Side-chain changes in a minibinder against a SAV-6107-like HEPN domain

An arginine stood out at this site, projecting from a target helix to meet the binder's aspartates beside a largely hydrophobic surface. The target was a SAV-6107-like HEPN domain-containing protein from Actinomycetes, and the starting design was a 75-residue helical minibinder. All structures and binding changes here were computed from a model's assessment of each interface, and none was measured.

Target sequence: MSAAPSHPYPATPSPPLRPRRHVPPSATVMELLDRAQASLLYASQADQVGERYVLAHLAGLRAAAAVLAARTTPARSSRPRSVWEVLPTLAPELTEWAVFFAASARQRAAVERGDRVLPAREADDLVRQAEAFIEVVQDALGVPRTFVRPDYLAPVTPLARHAGR

Starting binder: SPSAEAPEDLYEFLRAVGAFIEENPSAKENDAALRSFARSLGADEDDIDFAIAFVRAFKSPEEGEEHVSRFIRRR

This is the structural model for those sequences.
């Protein structure tokens, strides 16, 4: 059963009353989304749980960067200290995602310092959340999906990684 | 100058990385150089990864600086 039949996402175009930045998503935005997809792919293939987590987080980070590259107005916040504080000001519809990835950033720091060993489930969950976030960002920016999740491993968690190799 | 060593917000940090690339164009493709510079500013890994991805994606340092300038200056 390969495809959930459609999700008819009716495009309800808003009148284009405001000037847009160019024609839609610049090469910069597309490159950031491509890099997000690449990091997601690397995460799904990573054997080490900590590496998987960090790569999945990086995928989310690069997707957020694409939003920042695409949306420069209106920005009136003070001096944000991280991308996760900027994101809601540019894309309020992504506020819950910003909260989620801000928490992930704190855990990433502990993982990279070696202070934390994560269960594989947490890394796998972040891979799924990063994938979902990339899709939401693509929708928000009006970008057609340029990377389709291949079916070759999509429905499977690497259940039996034999002996870590 | 003492206050230049630690950017206080993300926009200052992005601007510093962009300026570094403008002064050292080959650094745009040199992960070690970018990370070393960014760490010297006191950034954590999340900000470093974000800044490298963000400023590297622009076609030229000029485009990146213009975008950041407009982004920060803006309402």

Each mutation was made in the binder, on the best sequence up to that point, which I call the working design.

1. The mutation p.Glu45Gln removed a negative charge in helix 4 that lay close to the target's Glu112. In this variant, the predicted interaction with the target was strengthened. Gln45 rested against target Arg108, and the neutral amide probably relieved repulsion between the acids while keeping a similar reach. This became the working design.

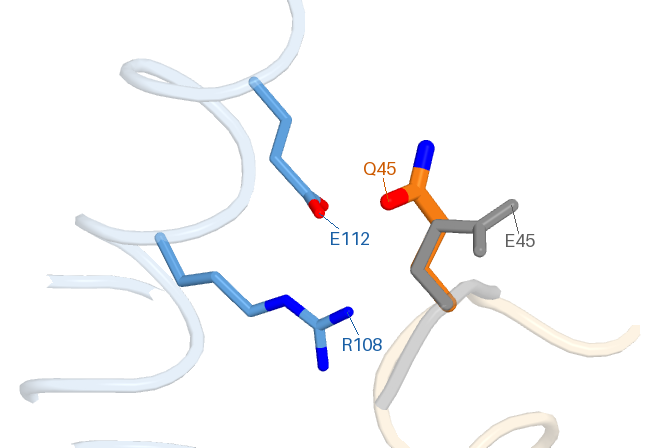
Close-up of p.Glu45Gln with target Arg108 and Glu112, showing the old side chain in gray, the new one in orange and target residues in blue. Dashes in these pictures mark polar contacts in a single prediction; the text counts only contacts that most of the models share.

2. In helix 4, p.Phe54Leu replaced a ring that lay against the target's Ala65, Leu68 and Ala69. The sequence containing it was predicted to bind far more loosely. No reliable placement emerged. Alanines offer little side chain to interlock with, so covering them may have required the broader phenyl ring.

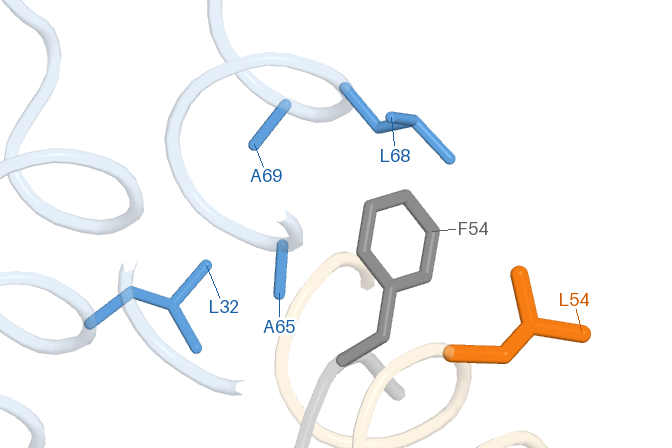
The p.Phe54Leu variant overlaid on the earlier pose, with target Leu32, Ala65, Leu68 and Ala69.

3. With p.Asp9Glu, a loop residue that touched target Arg79 and Pro80, and formed a salt bridge with the arginine, grew by one methylene. Affinity was expected to decrease sharply. The complex could not be modelled with confidence. Since the charge was unchanged, aspartate's shorter reach or its suitability just ahead of a helix may have mattered.

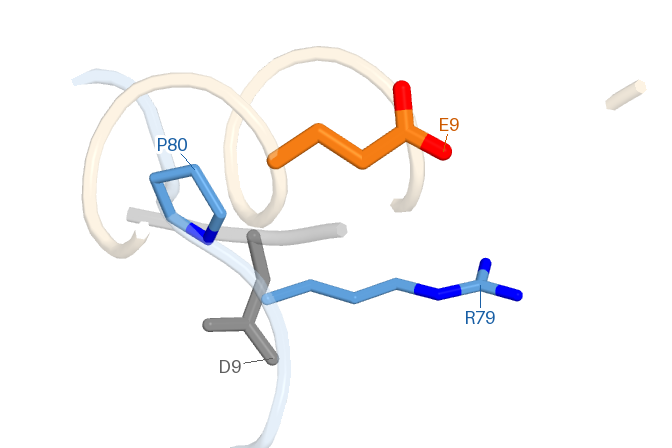
The site of p.Asp9Glu, beside target Arg79 and Pro80.

4. The mutation p.Arg56Trp put a bulky aromatic group at a helix 4 position with no consistent target contact. The modelled interaction was greatly weakened, and the binder's position became uncertain. No lost contact explained this, although the indole might have disturbed the binder's own structure.

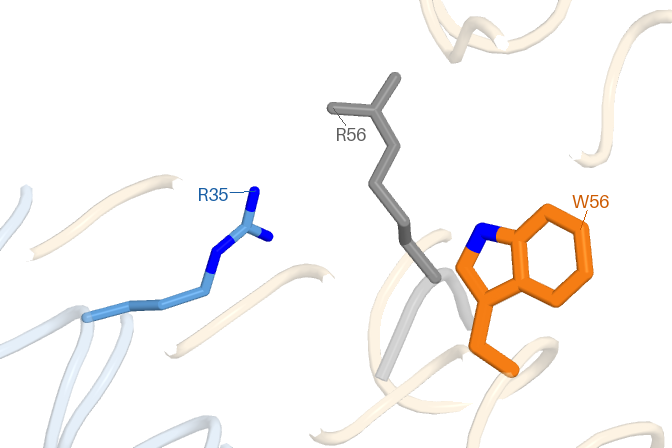
The p.Arg56Trp variant superimposed on the earlier pose, with target Arg35.

5. In helix 1, p.Leu10Ile altered a residue that leaned on target Ser82 and Val83 and shared a backbone-to-backbone hydrogen bond with Pro80. This sequence was predicted to bind much more loosely. Ile10 kept the hydrogen bond and touched Pro80 and Ser82, but no longer reached Val83. Branching nearer the backbone probably drew hydrophobic bulk away from that valine.

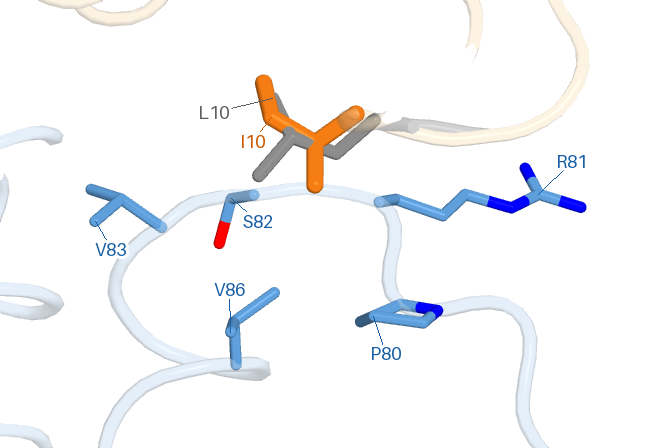
A view of p.Leu10Ile among target Pro80, Arg81, Ser82, Val83 and Val86.

6. The mutation p.Phe58Leu changed the loop residue after helix 4, whose ring rested on target Thr28. With this change, affinity was expected to fall steeply. There was no dependable bound arrangement to inspect, but leucine may have been a poor substitute for a broad, flat surface against the threonine.

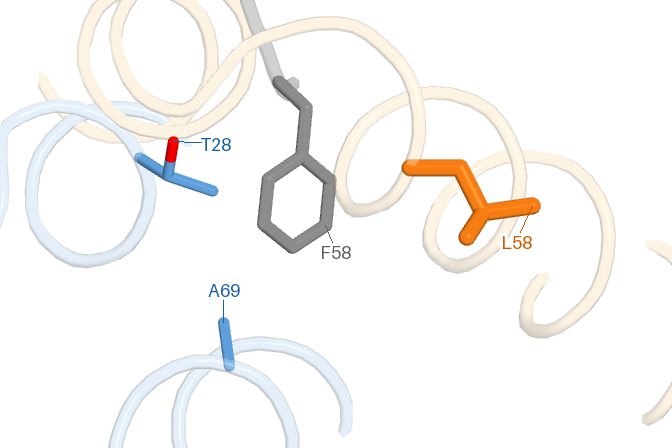
The p.Phe58Leu variant placed on the earlier pose, with target Thr28 and Ala69.

7. In helix 1, p.Tyr11Trp enlarged an aromatic residue that sat against the target's Pro80 and Val86. The computed interaction was substantially weakened. Trp11 retained Val86 but traded Pro80 for Leu68. Aromatic rings often stack well on proline, so giving up that contact plausibly loosened the hold on the target's loop.

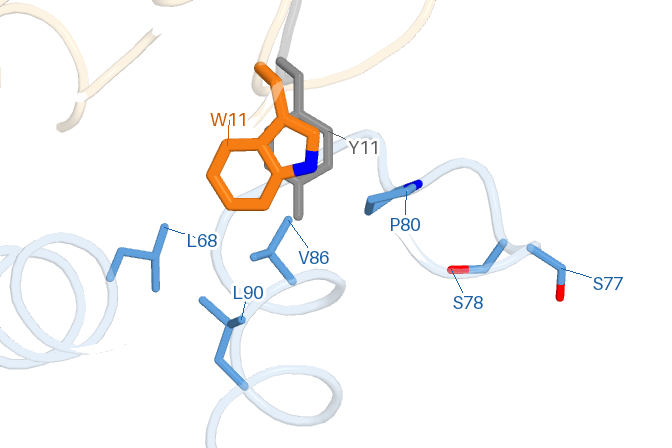
The surroundings of p.Tyr11Trp, including target Leu68, Pro80, Val86 and Leu90.

8. The mutation p.Glu63Arg reversed the charge of a helix 5 residue that had no regular partner on the target. The resulting sequence was predicted to bind far more loosely, with no convincing docked position. The contacts offered no explanation, though altered electrostatics within the binder were one possibility.

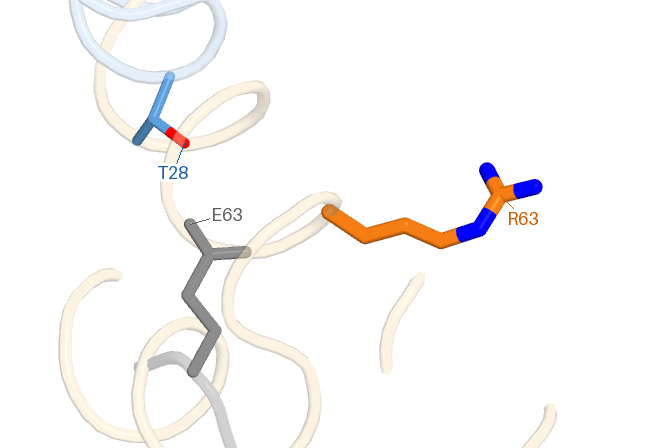
The p.Glu63Arg variant overlaid on the earlier pose, with target Thr28.

9. At the end of helix 4, p.Ala57Val enlarged a residue that touched target Leu32 and hydrogen-bonded through its backbone to Thr28. Affinity was expected to decrease considerably. Val57 contacted Thr28, Glu31 and Leu32, but the hydrogen bond disappeared. The branched side chain probably prevented the close approach that alanine allowed.

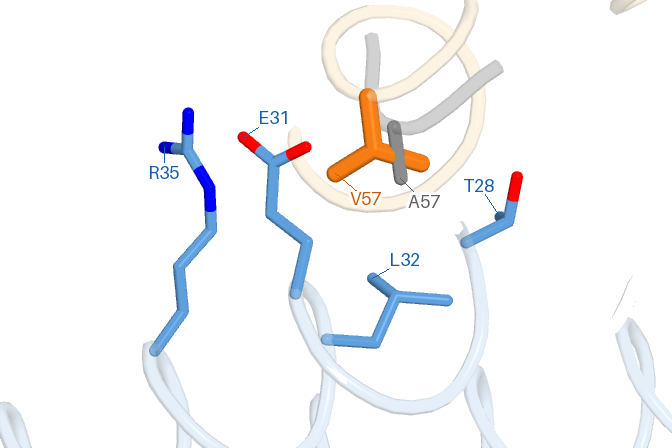
Close-up of p.Ala57Val with target Thr28, Glu31, Leu32 and Arg35.

10. The mutation p.Leu10Phe introduced a ring where leucine met target Ser82 and Val83 and bonded to the Pro80 backbone. In this variant, the predicted interaction was greatly strengthened. Phe10 kept those contacts and added packing against Pro80 and Val86. Elsewhere, binder Asp47 gained contact with Ser82 and a hydrogen bond to the Val83 backbone, while binder Phe50 reached target Ala64. The ring apparently filled this hydrophobic corner better and may have helped seat helix 4. It joined Gln45 in the working design.

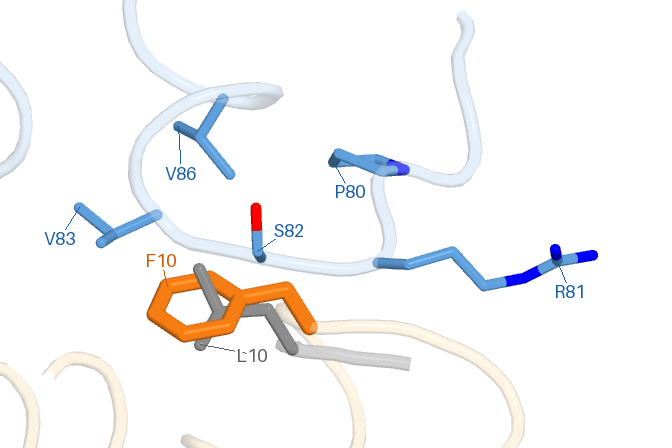
A view of p.Leu10Phe among target Pro80, Arg81, Ser82, Val83 and Val86.

11. In helix 5, p.His67Met replaced an imidazole that touched target Ala69 and, in the working design, hydrogen-bonded to the backbones of Leu68 and Arg71. This sequence was predicted to bind much more loosely. Met67 kept only the Ala69 contact, and binder Phe10 lost its packing against Pro80. Methionine's side chain cannot donate a hydrogen bond, which likely left the target's backbone groups without a partner.

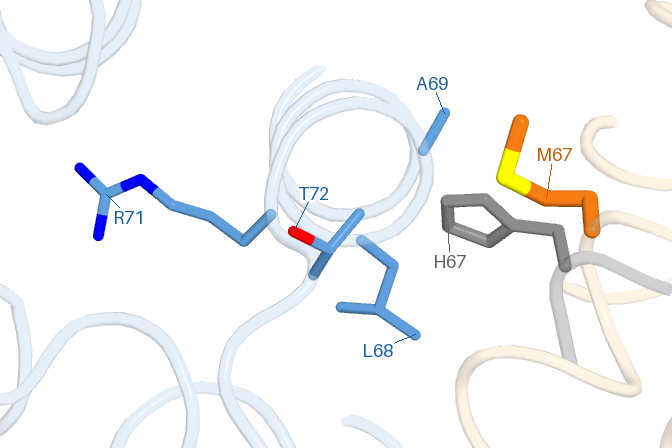
The site of p.His67Met, with target Leu68, Ala69, Arg71 and Thr72.

12. With p.Phe58His, the ring lying on target Thr28 became smaller and more polar. Affinity was expected to drop sharply. His58 still touched Thr28, but the binder shifted, losing the packing of Phe10 against target Pro80 and the hydrogen bonds from His67 to the target backbone. Phenylalanine may therefore have helped set the orientation of the whole binder.

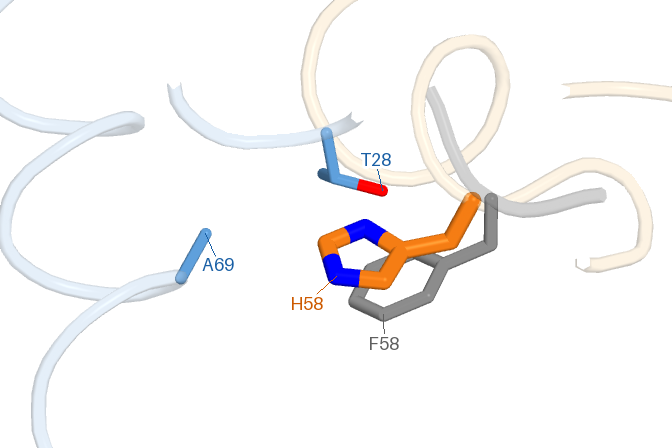
Close-up of p.Phe58His with target Thr28 and Ala69.

13. The mutation p.Leu14Glu placed a charge in helix 1, where leucine only grazed target Leu68. The modelled interaction was severely weakened, and no trustworthy complex resulted. So slight a contact hardly accounted for that. The leucine may instead have supported the binder's core, where burying a carboxylate would be costly.

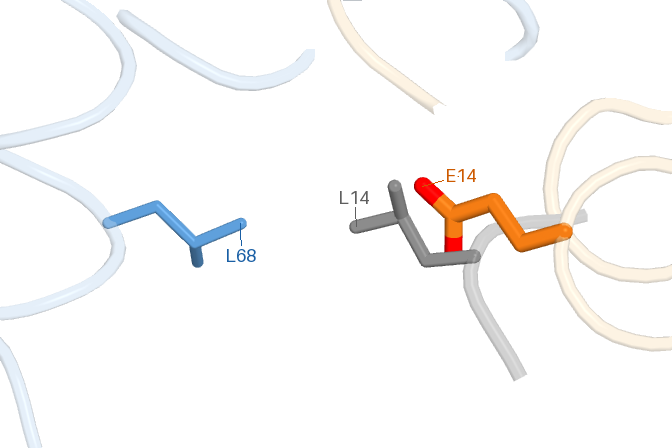
The p.Leu14Glu variant superimposed on the earlier pose, with target Leu68.

14. In the loop before helix 1, p.Glu8Asp shortened an acid that formed a salt bridge with target Arg79. The sequence containing it was predicted to bind about as tightly as before. Asp8 merely brushed Arg79 and Arg81, while binder Arg75 no longer sat near the like-charged Arg79. Reduced repulsion may have offset the lost bridge, or the bridge may have contributed little. The working design kept Glu8.

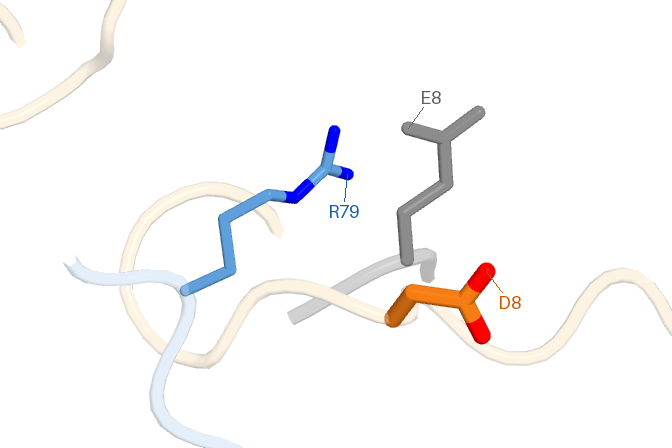
The site of p.Glu8Asp, beside target Arg79.

15. The mutation p.Phe10Gln put a polar amide in place of the ring covering target Pro80, Ser82, Val83 and Val86. Affinity was expected to decrease greatly, and the binder could not be placed with any certainty. Taken with leucine, isoleucine and phenylalanine, this suggested that the position needed nonpolar bulk extending to the valines.

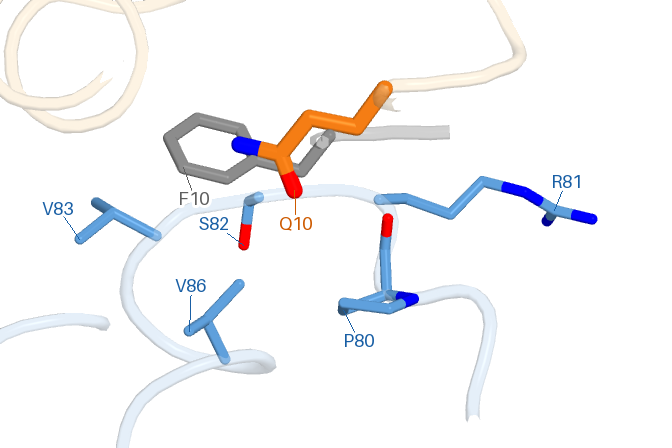
The p.Phe10Gln variant laid over the earlier pose, with target Pro80, Arg81, Ser82, Val83 and Val86.

16. In helix 4, p.Asp46Asn neutralized a residue that formed a salt bridge with target Arg108, hydrogen-bonded to His57 and Trp84, and lay against His57, Leu61 and Ala105. In this variant, the predicted interaction was weakened. Asn46 hydrogen-bonded to His57 and Arg108, but the salt bridge, the Trp84 bond and the packing were gone. Binder Asp47 also lost its contacts, and His67 its bond to target Arg71. A carboxylate, accepting hydrogen bonds at both oxygens, probably suited this cluster of donors better.

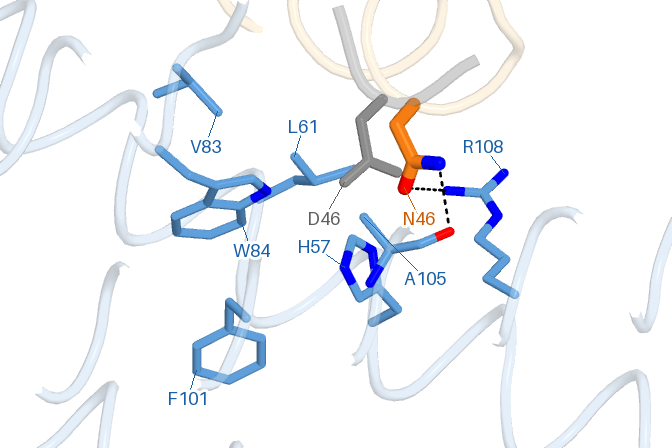
The surroundings of p.Asp46Asn, including target His57, Leu61, Trp84, Ala105 and Arg108.

17. The mutation p.Phe58Met exchanged the ring on target Thr28 for a flexible hydrophobic chain. This sequence was predicted to bind far more loosely. Met58 scarcely reached Thr28 and the binder moved, losing Phe10's packing against target Pro80, Phe54's against Ala65 and His67's bond to Leu68. Alongside leucine and histidine, this implied that neither hydrophobicity nor a ring was sufficient alone.

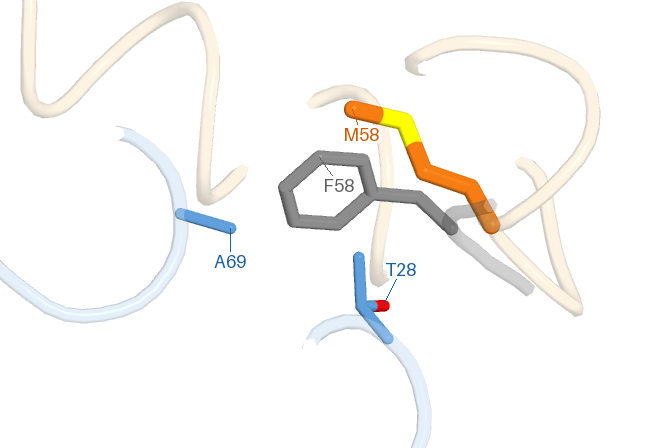
Close-up of p.Phe58Met with target Thr28 and Ala69.

18. In helix 4, p.Asp49Ile replaced an acid that touched target Leu58 and formed a salt bridge with Arg108. Affinity was expected to stay roughly where it was. Ile49 settled against target Leu61 instead. Binder Phe10 gained contact with target Arg81, Asp46 lost contact with Ala105, and Arg75 was no longer close to Arg79. Hydrophobic packing may have compensated for the missing bridge. The working design kept Asp49.

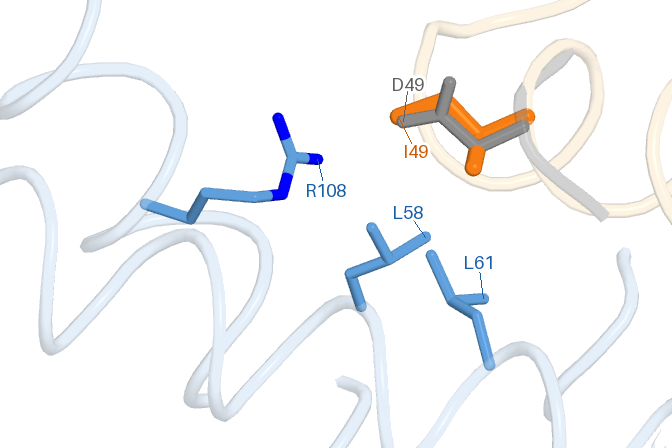
A view of p.Asp49Ile with target Leu58, Leu61 and Arg108.

The best design overall carried p.Glu45Gln and p.Leu10Phe. Its interface was modelled with confidence, and its predicted binding was far better than that of the starting design.

Final binder: SPSAEAPEDFYEFLRAVGAFIEENPSAKENDAALRSFARSLGADQDDIDFAIAFVRAFKSPEEGEEHVSRFIRRR

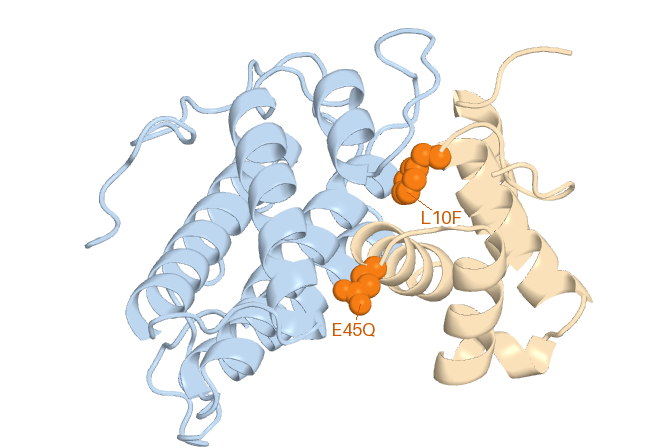
The whole final complex, with the target in pale blue, the binder in pale orange and side chains that differ from the start as orange spheres.

For this target, the predictions favored an aromatic interface with closely matched shapes. That meant phenylalanine at binder position 10 and tyrosine at 11 against the target's Pro80 to Val86 stretch, Phe54 over Ala65, Leu68 and Ala69, and Phe58 on Thr28. Binder Phe50 and Phe71 also met the hydrophobic surface, though neither was varied.

Among polar residues, they favored Asp46 facing the target's His57, Trp84 and Arg108, a short acid at position 9 beside target Arg79, His67 bonding to the target backbone, and neutral glutamine at 45 in place of an acid near target Glu112. Binder positions 8 and 49 tolerated the replacements tried, so not every salt bridge appeared essential.

The predictions argued against isoleucine or glutamine at position 10, extra bulk at 11 or 57, and giving up the phenyl ring at 54 or 58. They also favored keeping Leu14, Arg56 and Glu63 over the drastic replacements tried, even though these binder residues had little or no contact with the target.